# Mutating a minibinder against ribosomal protein uL24

The target is large ribosomal subunit protein uL24 from Sulfurisphaera tokodaii.

Target sequence: MVSHKPSKQRLLLYNLPKHQRHKLLTAKLSKELQQQYGIKRLAIRKGDTVKVMRGDKDVLNFEGKVVEVNRKTGRIAIEGLTRKKADGTPVYRWIHASKVIITKLDLSDAKRKEIIERKRKAREEYLKKKEQTTEAK

Starting binder sequence: GHHEYIRRRIREIERELRILRDDYEGGSRIVKDDEDDGDFETMAVNRQIMRMMMMYMMMLMRELAMLRAAQ

This is the structural model for those sequences.
Amino acid sequence: MVSHKPSKQRLLLYNLPKHQRHKLLTAKLSKELQQQYGIKRLAIRKGDTVKVMRGDKDVLNFEGKVVEVNRKTGRIAIEGLTRKKADGTPVYRWIHASKVIITKLDLSDAKRKEIIERKRKAREEYLKKKEQTTEAK
Amino acid sequence: GHHEYIRRRIREIERELRILRDDYEGGSRIVKDDEDDGDFETMAVNRQIMRMMMMYMMMLMRELAMLRAAQ
């Protein structure tokens, strides 16, 4: 009767069309970055620095560089954040993106800068429209 | 045996449900931020993922109830 493993079913949740996959695996920006770039969230990339804001005591507040991104599970691996298997082999402790904030952006890709600017402008337009609607009342 | 399979499967489902509940709570925060950013296309994608996640959690809870009754 048990035809599906839970982990296999969970992987299907993130099996989206390619044009939607870019919207997955976002994290909140630190307050400093939010002020600097004018947006709240951005898709995580390898090379970003993140800080764990939620989770077990032994991972809480850990800060480090993102070394792997798994868009199928919504999780990231952070440099230096590992656990040991029973045989002593170190493996990454995979953290869900909703549990971290980005504290430093890797901006080596010019395309990412364009994405941030586009998102900032869209947010500004939304906030202006929302404010105008409230005032018209 | 059969009883050991049932106990192992129960533990697997319980672990998966803990992960999914935690991820679902994270999704709620993401959707709120998407709204605040005015990113409604992304918001809709994240809402759909949350709906699928809830359906999957309900399916797992049904299987769990069946396995517990068979113990």
């Amino acid at each position: 009767m048990v035809s599906h493993k839970p982990s296999k079913q969970r992987l299907l949740l993130y099996n989206l069309p390619k044009h939607q996959r870019h919207k997955l695996l976002t994290a909140k920006l630190s307050k400093e970055l939010q002020q600097q770039y004018g947006i709240k969230r951005l898709a995580i990339r390898k090379g970003d620095t993140v800080k764990v804001m939620r989770g077990d005591k032994d991972v809480l507040n850990f800060e480090g560089k993102v070394v792997e991104v798994n868009r199928k599970t919504g999780r990231i691996a952070i440099e230096g954040l590992t656990r040991k298997k029973a045989d002593g082999t170190p493996v990454y402790r995979w953290i869900h993106a909703s549990k971290v904030i980005i504290t430093k952006l890797d901006l080596s890709d010019a395309k990412r800068k364009e994405i941030i600017e586009r998102k900032r402008k869209a947010r500004e337009e939304y906030l202006k429209k929302k404010e105008q609607t409230t005032e018209a009342k | 045996g059969h009883h050991e399979y049932i106990r192992r499967r129960i533990r697997e489902i319980e672990r998966e449900l803990r992960i999914l509940r935690d991820d679902y709570e994270g999704g709620s925060r993401i959707v709120k931020d998407d709204e605040d950013d005015g990113d409604f296309e992304t918001m809709a994608v994240n809402r759909q993922i949350m709906r699928m996640m809830m359906m999957y959690m309900m399916m797992l809870m049904r299987e769990l109830a069946m396995l517990r009754a068979a113990q």

Every structure and every change in binding described here is a computed prediction, not a measurement.

## Round 1: Ile49Val and Met53Ile

In the binder's second helix, Ile49 rests against target Tyr14, while Met53 grazes target Leu13 and Tyr14. Changing them to valine and isoleucine is predicted to be harmless but no help, so the starting design stays.

Val49 meets target Leu24 instead, and Ile53 has no lasting partner. One hydrophobic contact may simply replace another.

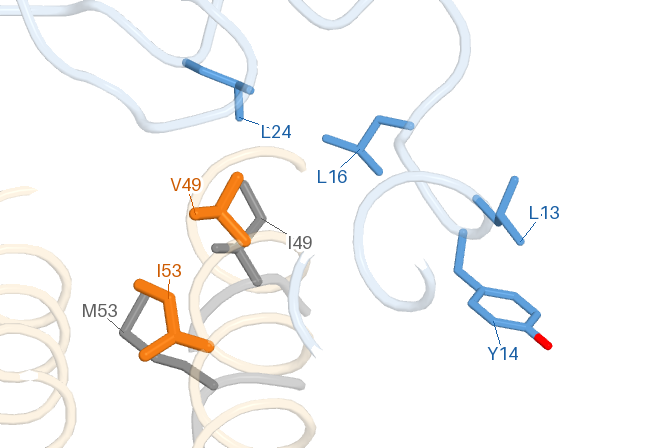
Ile49Val and Met53Ile near target Leu13, Tyr14 and Leu24, with old side chains gray, new ones orange and target residues blue. In every panel, a dashed line is a polar contact in that particular model; a bond that most other predictions lack is treated as absent in the text.

## Round 2: Ile30Val and Tyr56Arg

Ile30, in the first helix, contacts target Arg41 and Ser98. Tyr56, in the second, lies against target Pro6, Gln9 and Arg10 and hydrogen-bonds to the Pro6 backbone. Predicted binding is about unchanged, and neither mutation is kept.

The binder shifts. Val30 retains Arg41, while Arg56 hydrogen-bonds to Gln9 and touches target Leu12 but approaches the target's positive Lys5. Gains and losses plausibly cancel.

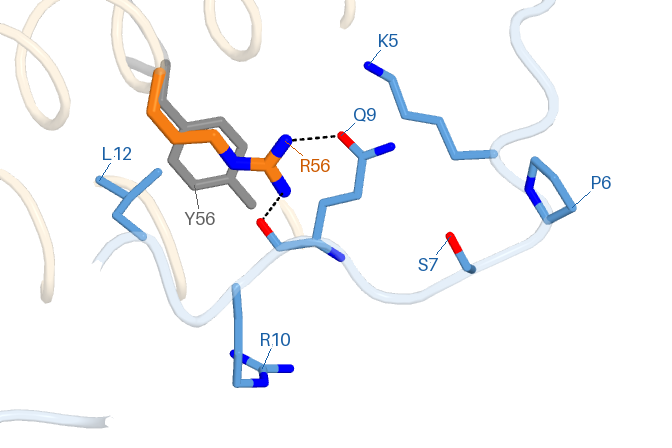
Tyr56Arg with target Lys5, Pro6, Gln9, Arg10 and Leu12.

## Round 3: Arg9Met and Val45Tyr

Arg9 in the first helix touches target Pro6, and Val45 in the second touches target Gln20. The result is a large predicted loss, and the pair is dropped.

The binder can no longer be placed reliably on the target, so no contacts explain the loss or single out either mutation.

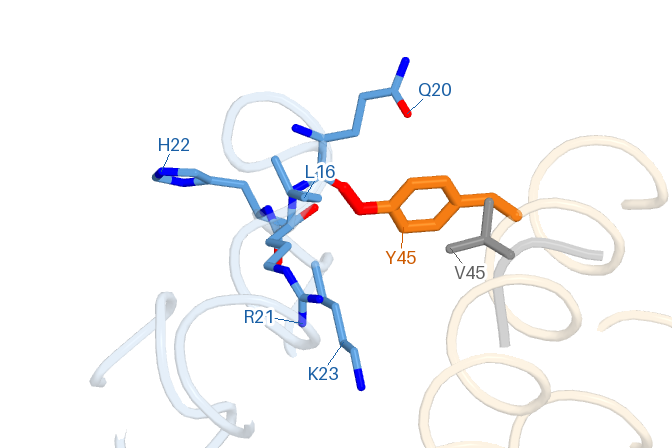
Val45Tyr with target Leu16, Gln20 and Lys23.

## Round 4: Gly27Ser

Gly27 sits in the first helix without a regular target partner. Serine is predicted to be helpful, and this becomes the best design so far.

Ser27 only brushes target His96, while binder Ile49 gains target Leu16. Because glycine's flexibility disfavors helices, the benefit may come from a steadier helix more than from direct contact.

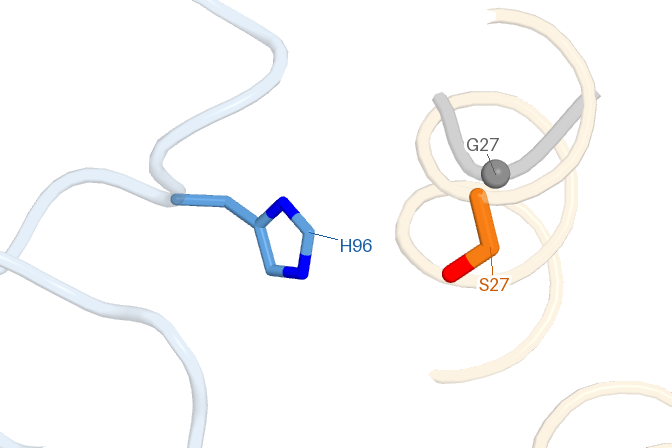
Gly27Ser with target His96.

## Round 5: Ile19Asp and Ile30Gln

Two first-helix isoleucines turn polar: Ile19, which skims target Arg10 and Arg75, and Ile30, which leans on target Arg41 and Ser98. The combination is predicted to be harmful and is set aside.

Asp19 scarcely reaches Arg10, while Gln30 keeps Arg41 and hydrogen-bonds to the backbone of target Thr26. Salt bridges rearrange, with binder Asp23 losing target Arg75 and binder Asp33 losing target Lys28. The new bonds may not repay those losses.

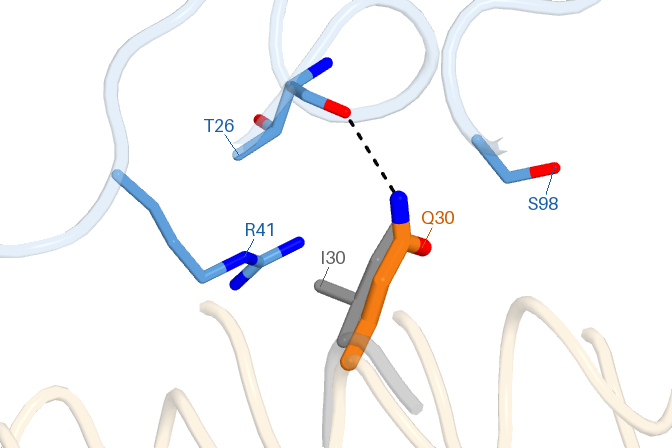
Ile30Gln with target Thr26, Arg41 and Ser98.

## Round 6: Asn46His, Ile49Arg and Met53Ile

Along the second helix, Asn46 grazes target Lys23 and Leu24, Ile49 contacts target Tyr14, Leu16 and Leu24, and Met53 meets Tyr14. Neither a gain nor a loss is predicted, and nothing is carried forward.

His46 hydrogen-bonds to the target backbone at Lys23, Arg49 does so at Leu13 and Lys72, and Ile53 touches Leu13. Losses elsewhere, including binder Glu16's salt bridge to target Arg10, may offset these bonds.

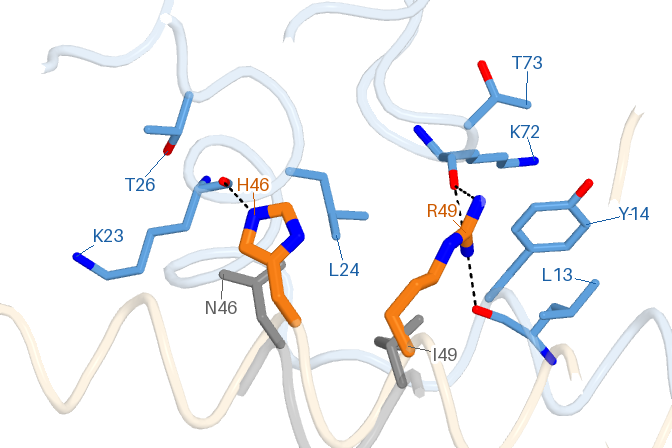
Ile49Arg and Asn46His with target Leu13, Lys23, Leu24 and Lys72.

## Round 7: Asn46His, Ile49Arg and Met55Arg

Asn46 and Ile49, both beside target Leu24, change again, now with second-helix Met55, which has no persistent contact. A predicted gain makes this the best design so far.

His46 lies against Leu24. Arg49 again bonds to the backbone of target Leu13 and Lys72, fitting arginine's ability to donate hydrogen bonds to carbonyls. Arg55 merely skims target Gln9. The advantage over round 6 could come from adding Arg55, retaining Met53, or both.

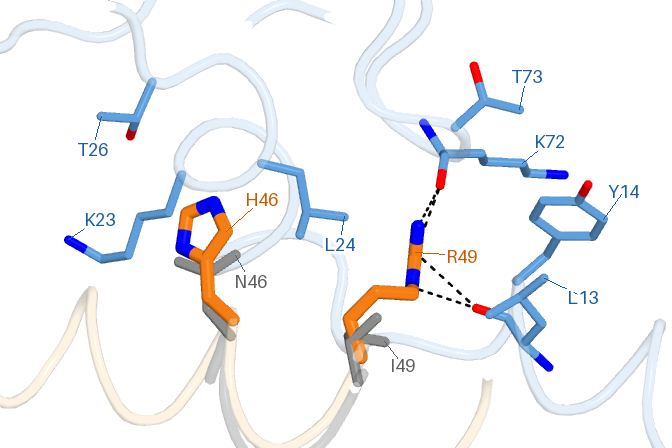
Ile49Arg and Asn46His beside target Leu13, Tyr14, Leu24 and Lys72.

## Round 8: Arg49Val and Tyr56Arg

Arg49 holds the backbone of target Leu13 and Lys72, and Tyr56 rests on target Gln9 and Arg10. Replacing both is predicted to be harmless, with no gain to carry forward.

Val49 nestles among target Tyr14, Leu16 and Leu24, while Arg56 bonds to Gln9 and touches Leu13. A compact hydrophobic residue at position 49 may therefore make up for arginine's hydrogen bonds, at least in this pairing.

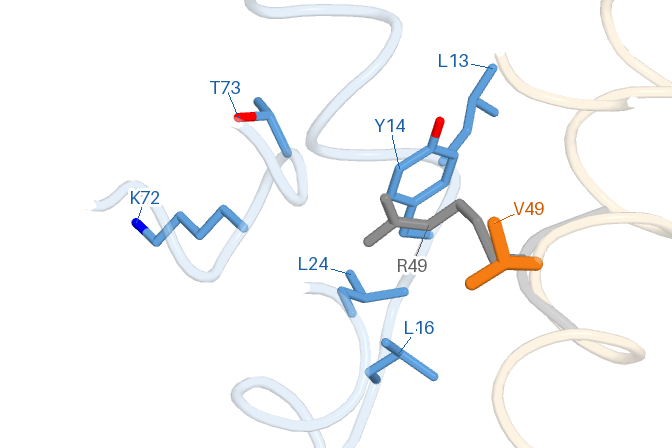
Arg49Val with target Leu13, Tyr14, Leu16, Leu24 and Lys72.

## Round 9: Asp34Leu and Thr42Asp

Asp34, late in the first helix, forms a salt bridge with target Arg41. Thr42, early in the second, touches target Lys23. The pair is predicted to be helpful and joins the best design so far.

Asp42 forms salt bridges with target Lys23 and Lys119. Leu34 finds no stable partner, though binder Ile30 regains target Arg41 and Ser98. An acid between two lysines is an appealing explanation, but neither mutation is tested alone.

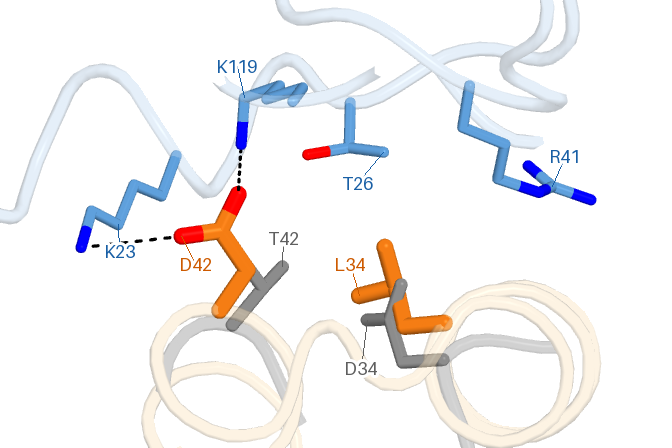
Thr42Asp and Asp34Leu with target Lys23, Arg41 and Lys119.

## Round 10: Arg29Tyr, Phe40Tyr and Asp42Glu

First-helix Arg29 lies against the target's like-charged Arg54 and bonds to its Ser98 backbone. In the second helix, Phe40 contacts target Tyr126, and Asp42 bridges target Lys23 and Lys119. Together the mutations bring a predicted loss and are discarded.

Tyr29 makes only glancing contacts, and Tyr40 hydrogen-bonds to Tyr126 in place of close packing. Glu42 bonds to target Thr26 but loses the Lys23 salt bridge. Any of these changes could contribute.

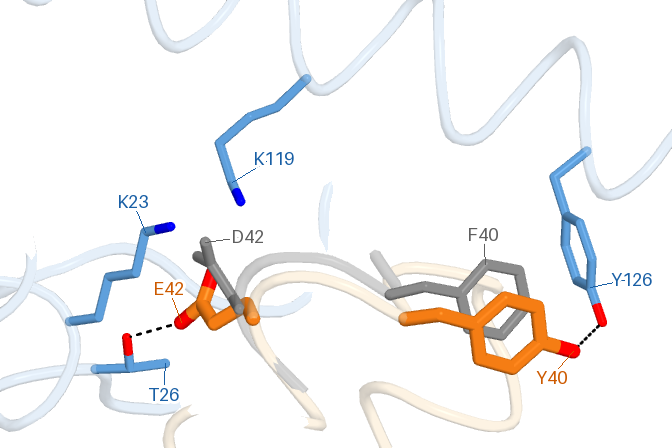
Asp42Glu and Phe40Tyr with target Lys23, Thr26, Lys119 and Tyr126.

## Round 11: Val45Tyr

Val45 sits among target Leu16, Gln20 and Lys23. On its own, tyrosine is predicted to be harmful, so valine stays.

Tyr45 keeps those neighbors and adds target Leu24, yet binder Asp23 loses target Arg75 and His96. The bulky ring may nudge the binder out of position, so that a local contact costs distant ones. It may have contributed to round 3 as well.

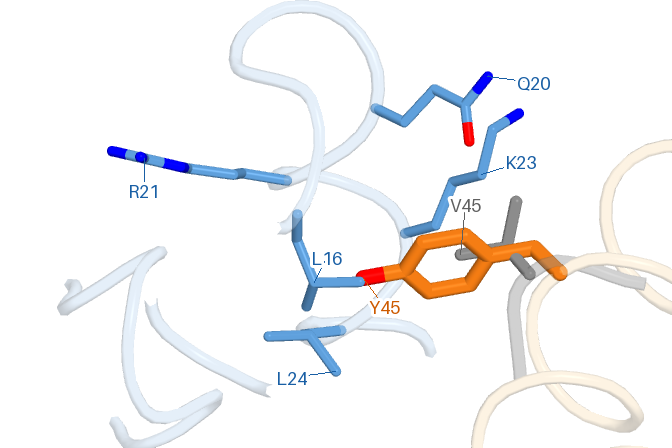
Val45Tyr with target Leu16, Gln20, Lys23 and Leu24.

## Round 12: Asp33Glu

Asp33, in the first helix, forms salt bridges with target Lys28 and Arg41 and touches target Lys40. Lengthening it by one carbon gives a predicted loss, and aspartate is retained.

Glu33 preserves both salt bridges but no longer lies against Lys40, and binder Ile30 comes away from Arg41. Side-chain length seems to matter here even when the charge is unchanged.

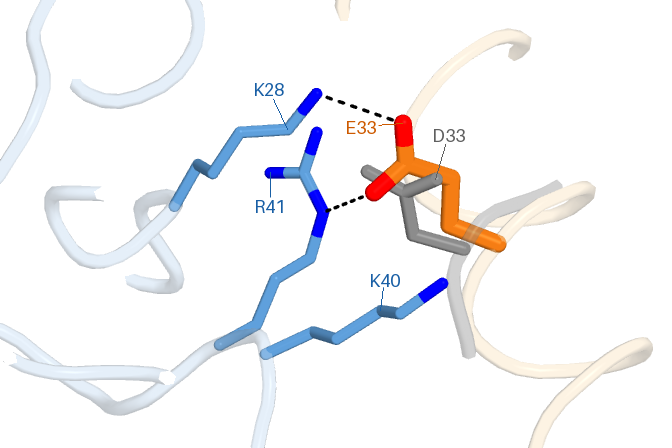
Asp33Glu with target Lys28, Lys40 and Arg41.

## Round 13: Asp37Tyr and Arg49Phe

Asp37, ending the first helix, pairs with target Arg123 and bonds to the backbone of target Lys40. Arg49 bonds to the target backbone at Leu13 and Lys72. These aromatic replacements are predicted to be very harmful and are not kept.

Tyr37 bonds to the backbone of target Arg41 but cannot form a salt bridge. Phe49 contacts target Leu13, Leu16 and Leu24 without hydrogen bonds. Putting rings in place of two polar anchors probably compounds the cost.

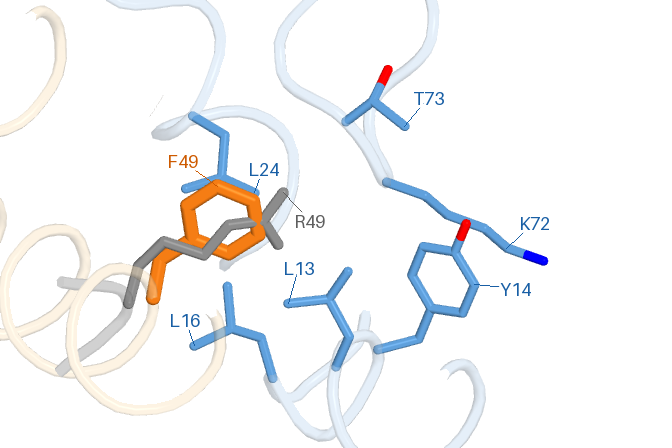
Arg49Phe with target Leu13, Leu16, Leu24 and Lys72.

## Round 14: Arg29Val

Arg29 bonds to the backbone of target Ser98 while sitting close to target Arg54. Valine leaves predicted binding about level and is not adopted.

Val29 just grazes target Arg41, and binder Asp22 gains a salt bridge to Arg54. Relief from charge repulsion may balance the lost hydrogen bond.

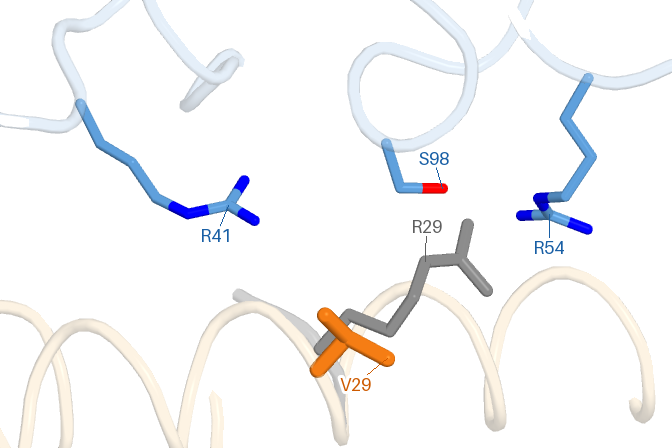
Arg29Val with target Arg41, Arg54 and Ser98.

## Round 15: Arg49Phe

Arg49, which lies along target Leu13 and Leu24 besides making its backbone bonds, now changes alone. A predicted loss follows, so arginine remains.

Phe49 retains only Leu24. Since valine is tolerated in round 8, missing hydrogen bonds are unlikely to be the whole explanation. The rigid ring probably also fits this hydrophobic patch less well.

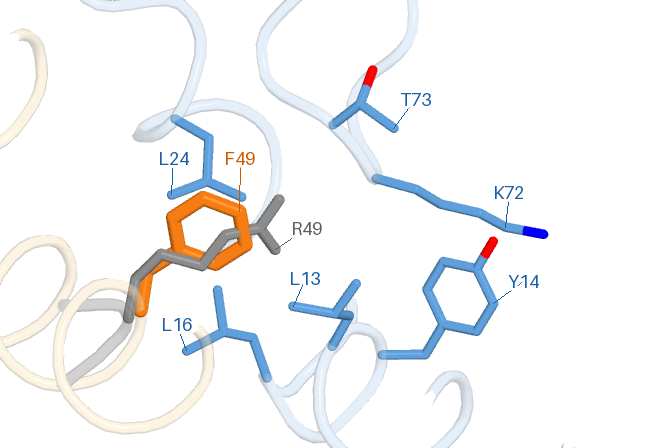
Arg49Phe beside target Leu13, Tyr14, Leu24 and Lys72.

## Round 16: Tyr5Leu

Tyr5, near the start of the first helix, makes no sustained target contact. Leucine is predicted to be harmless, and the best design so far stands.

Leu5 also lacks a partner. Although a few contacts shift near the target's amino terminus, this position appears to contribute little.

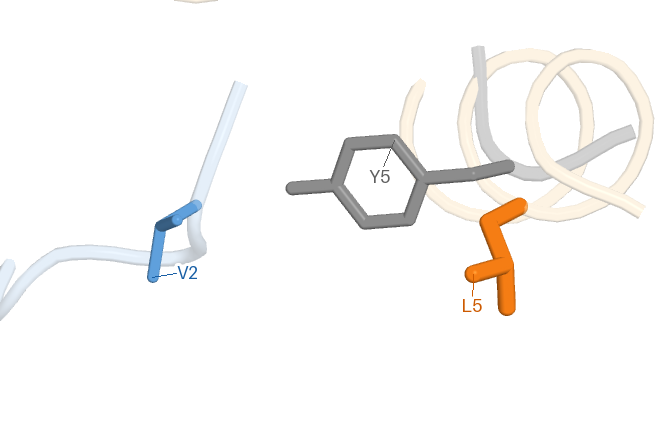
Tyr5Leu with target Val2.

## Round 17: Tyr56Arg

Tyr56 lies across target Gln9, Arg10 and Leu13. Arginine alone produces a slight predicted loss and is left behind.

Arg56 settles on no target residue, and binder Arg49 loses its hold on Leu13. In rounds 2 and 8, Arg56 bonds to Gln9, which may help explain why those combinations show no predicted cost.

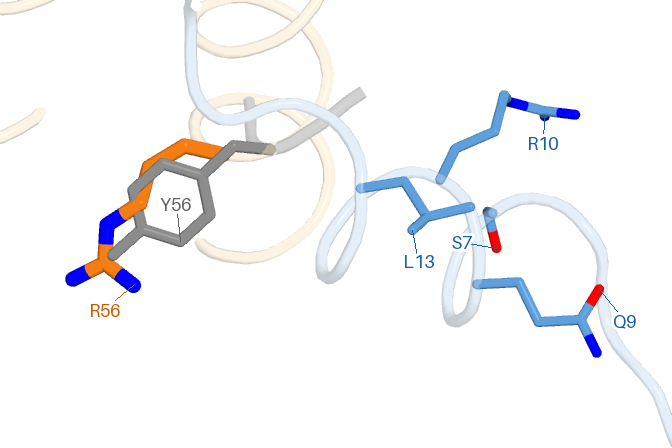
Tyr56Arg with target Ser7, Gln9, Arg10 and Leu13.

## Round 18: Gly38Gln, Asp42Gln and Arg55Ser

Gly38, in the loop between the helices, brushes target Tyr126. Asp42 pairs with target Lys23 and Lys119, and Arg55 skims target Gln9. The predicted loss is large, and all three mutations are rejected.

Gln38 rests on Tyr126, Ser55 bonds to Gln9, and Gln42 trades both salt bridges for a hydrogen bond to target Thr26. The missing charge is a likely cause, though replacing glycine could strain the turn, and losing Arg55 may also matter.

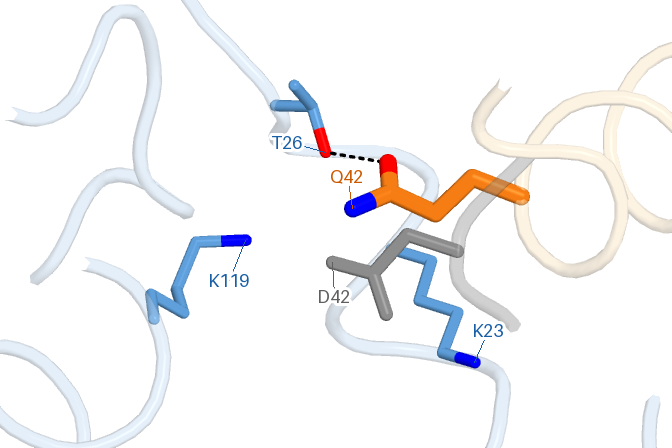
Asp42Gln with target Lys23, Thr26 and Lys119.

## The final design

The best design overall comes from round 9. It carries Gly27Ser, Asp34Leu, Thr42Asp, Asn46His, Ile49Arg and Met55Arg, and shows a large predicted gain over the start, with a confidently modelled interface.

Final binder sequence: GHHEYIRRRIREIERELRILRDDYEGSSRIVKDLEDDGDFEDMAVHRQRMRMMMRYMMMLMRELAMLRAAQ

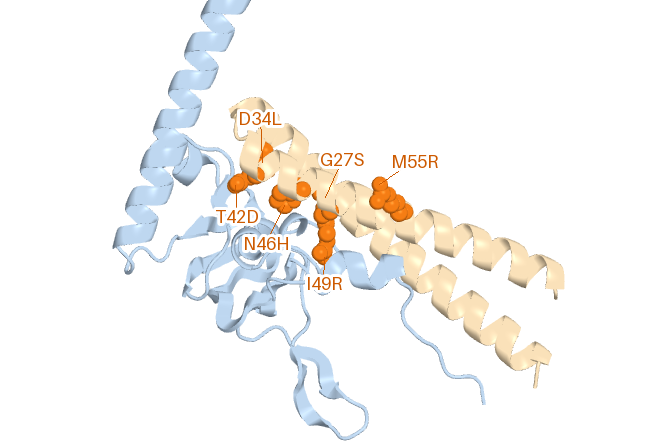
The whole final complex, with the target pale blue, the binder pale orange and side chains that differ from the start as orange spheres.

## What this target wants from a binder

The predictions favor acidic side chains facing the target's lysines and arginines. Binder Asp33 pairs with target Lys28 and Arg41, Asp37 with target Arg123, and Asp42 with target Lys23 and Lys119. Binder Asp22, Asp23, Asp36 and Asp39 extend this network. At position 33, the shorter acid is preferred.

Nonpolar contacts complete the modelled interface: binder Ile30 against target Arg41, Phe40 against target Tyr126, a small Val45 beside target Leu16, and Met53 and Tyr56 on target Leu13. Binder His46 and Arg49 add hydrogen bonds to the target backbone, although valine appears tolerable at 49. Within the first helix, serine is favored over glycine at 27.

The predictions argue against aromatic rings at binder positions 45 and 49, glutamate at 33 and, mildly, arginine at 56. Removing the charge at 37 or 42 also looks risky, though that evidence comes only from combined mutations.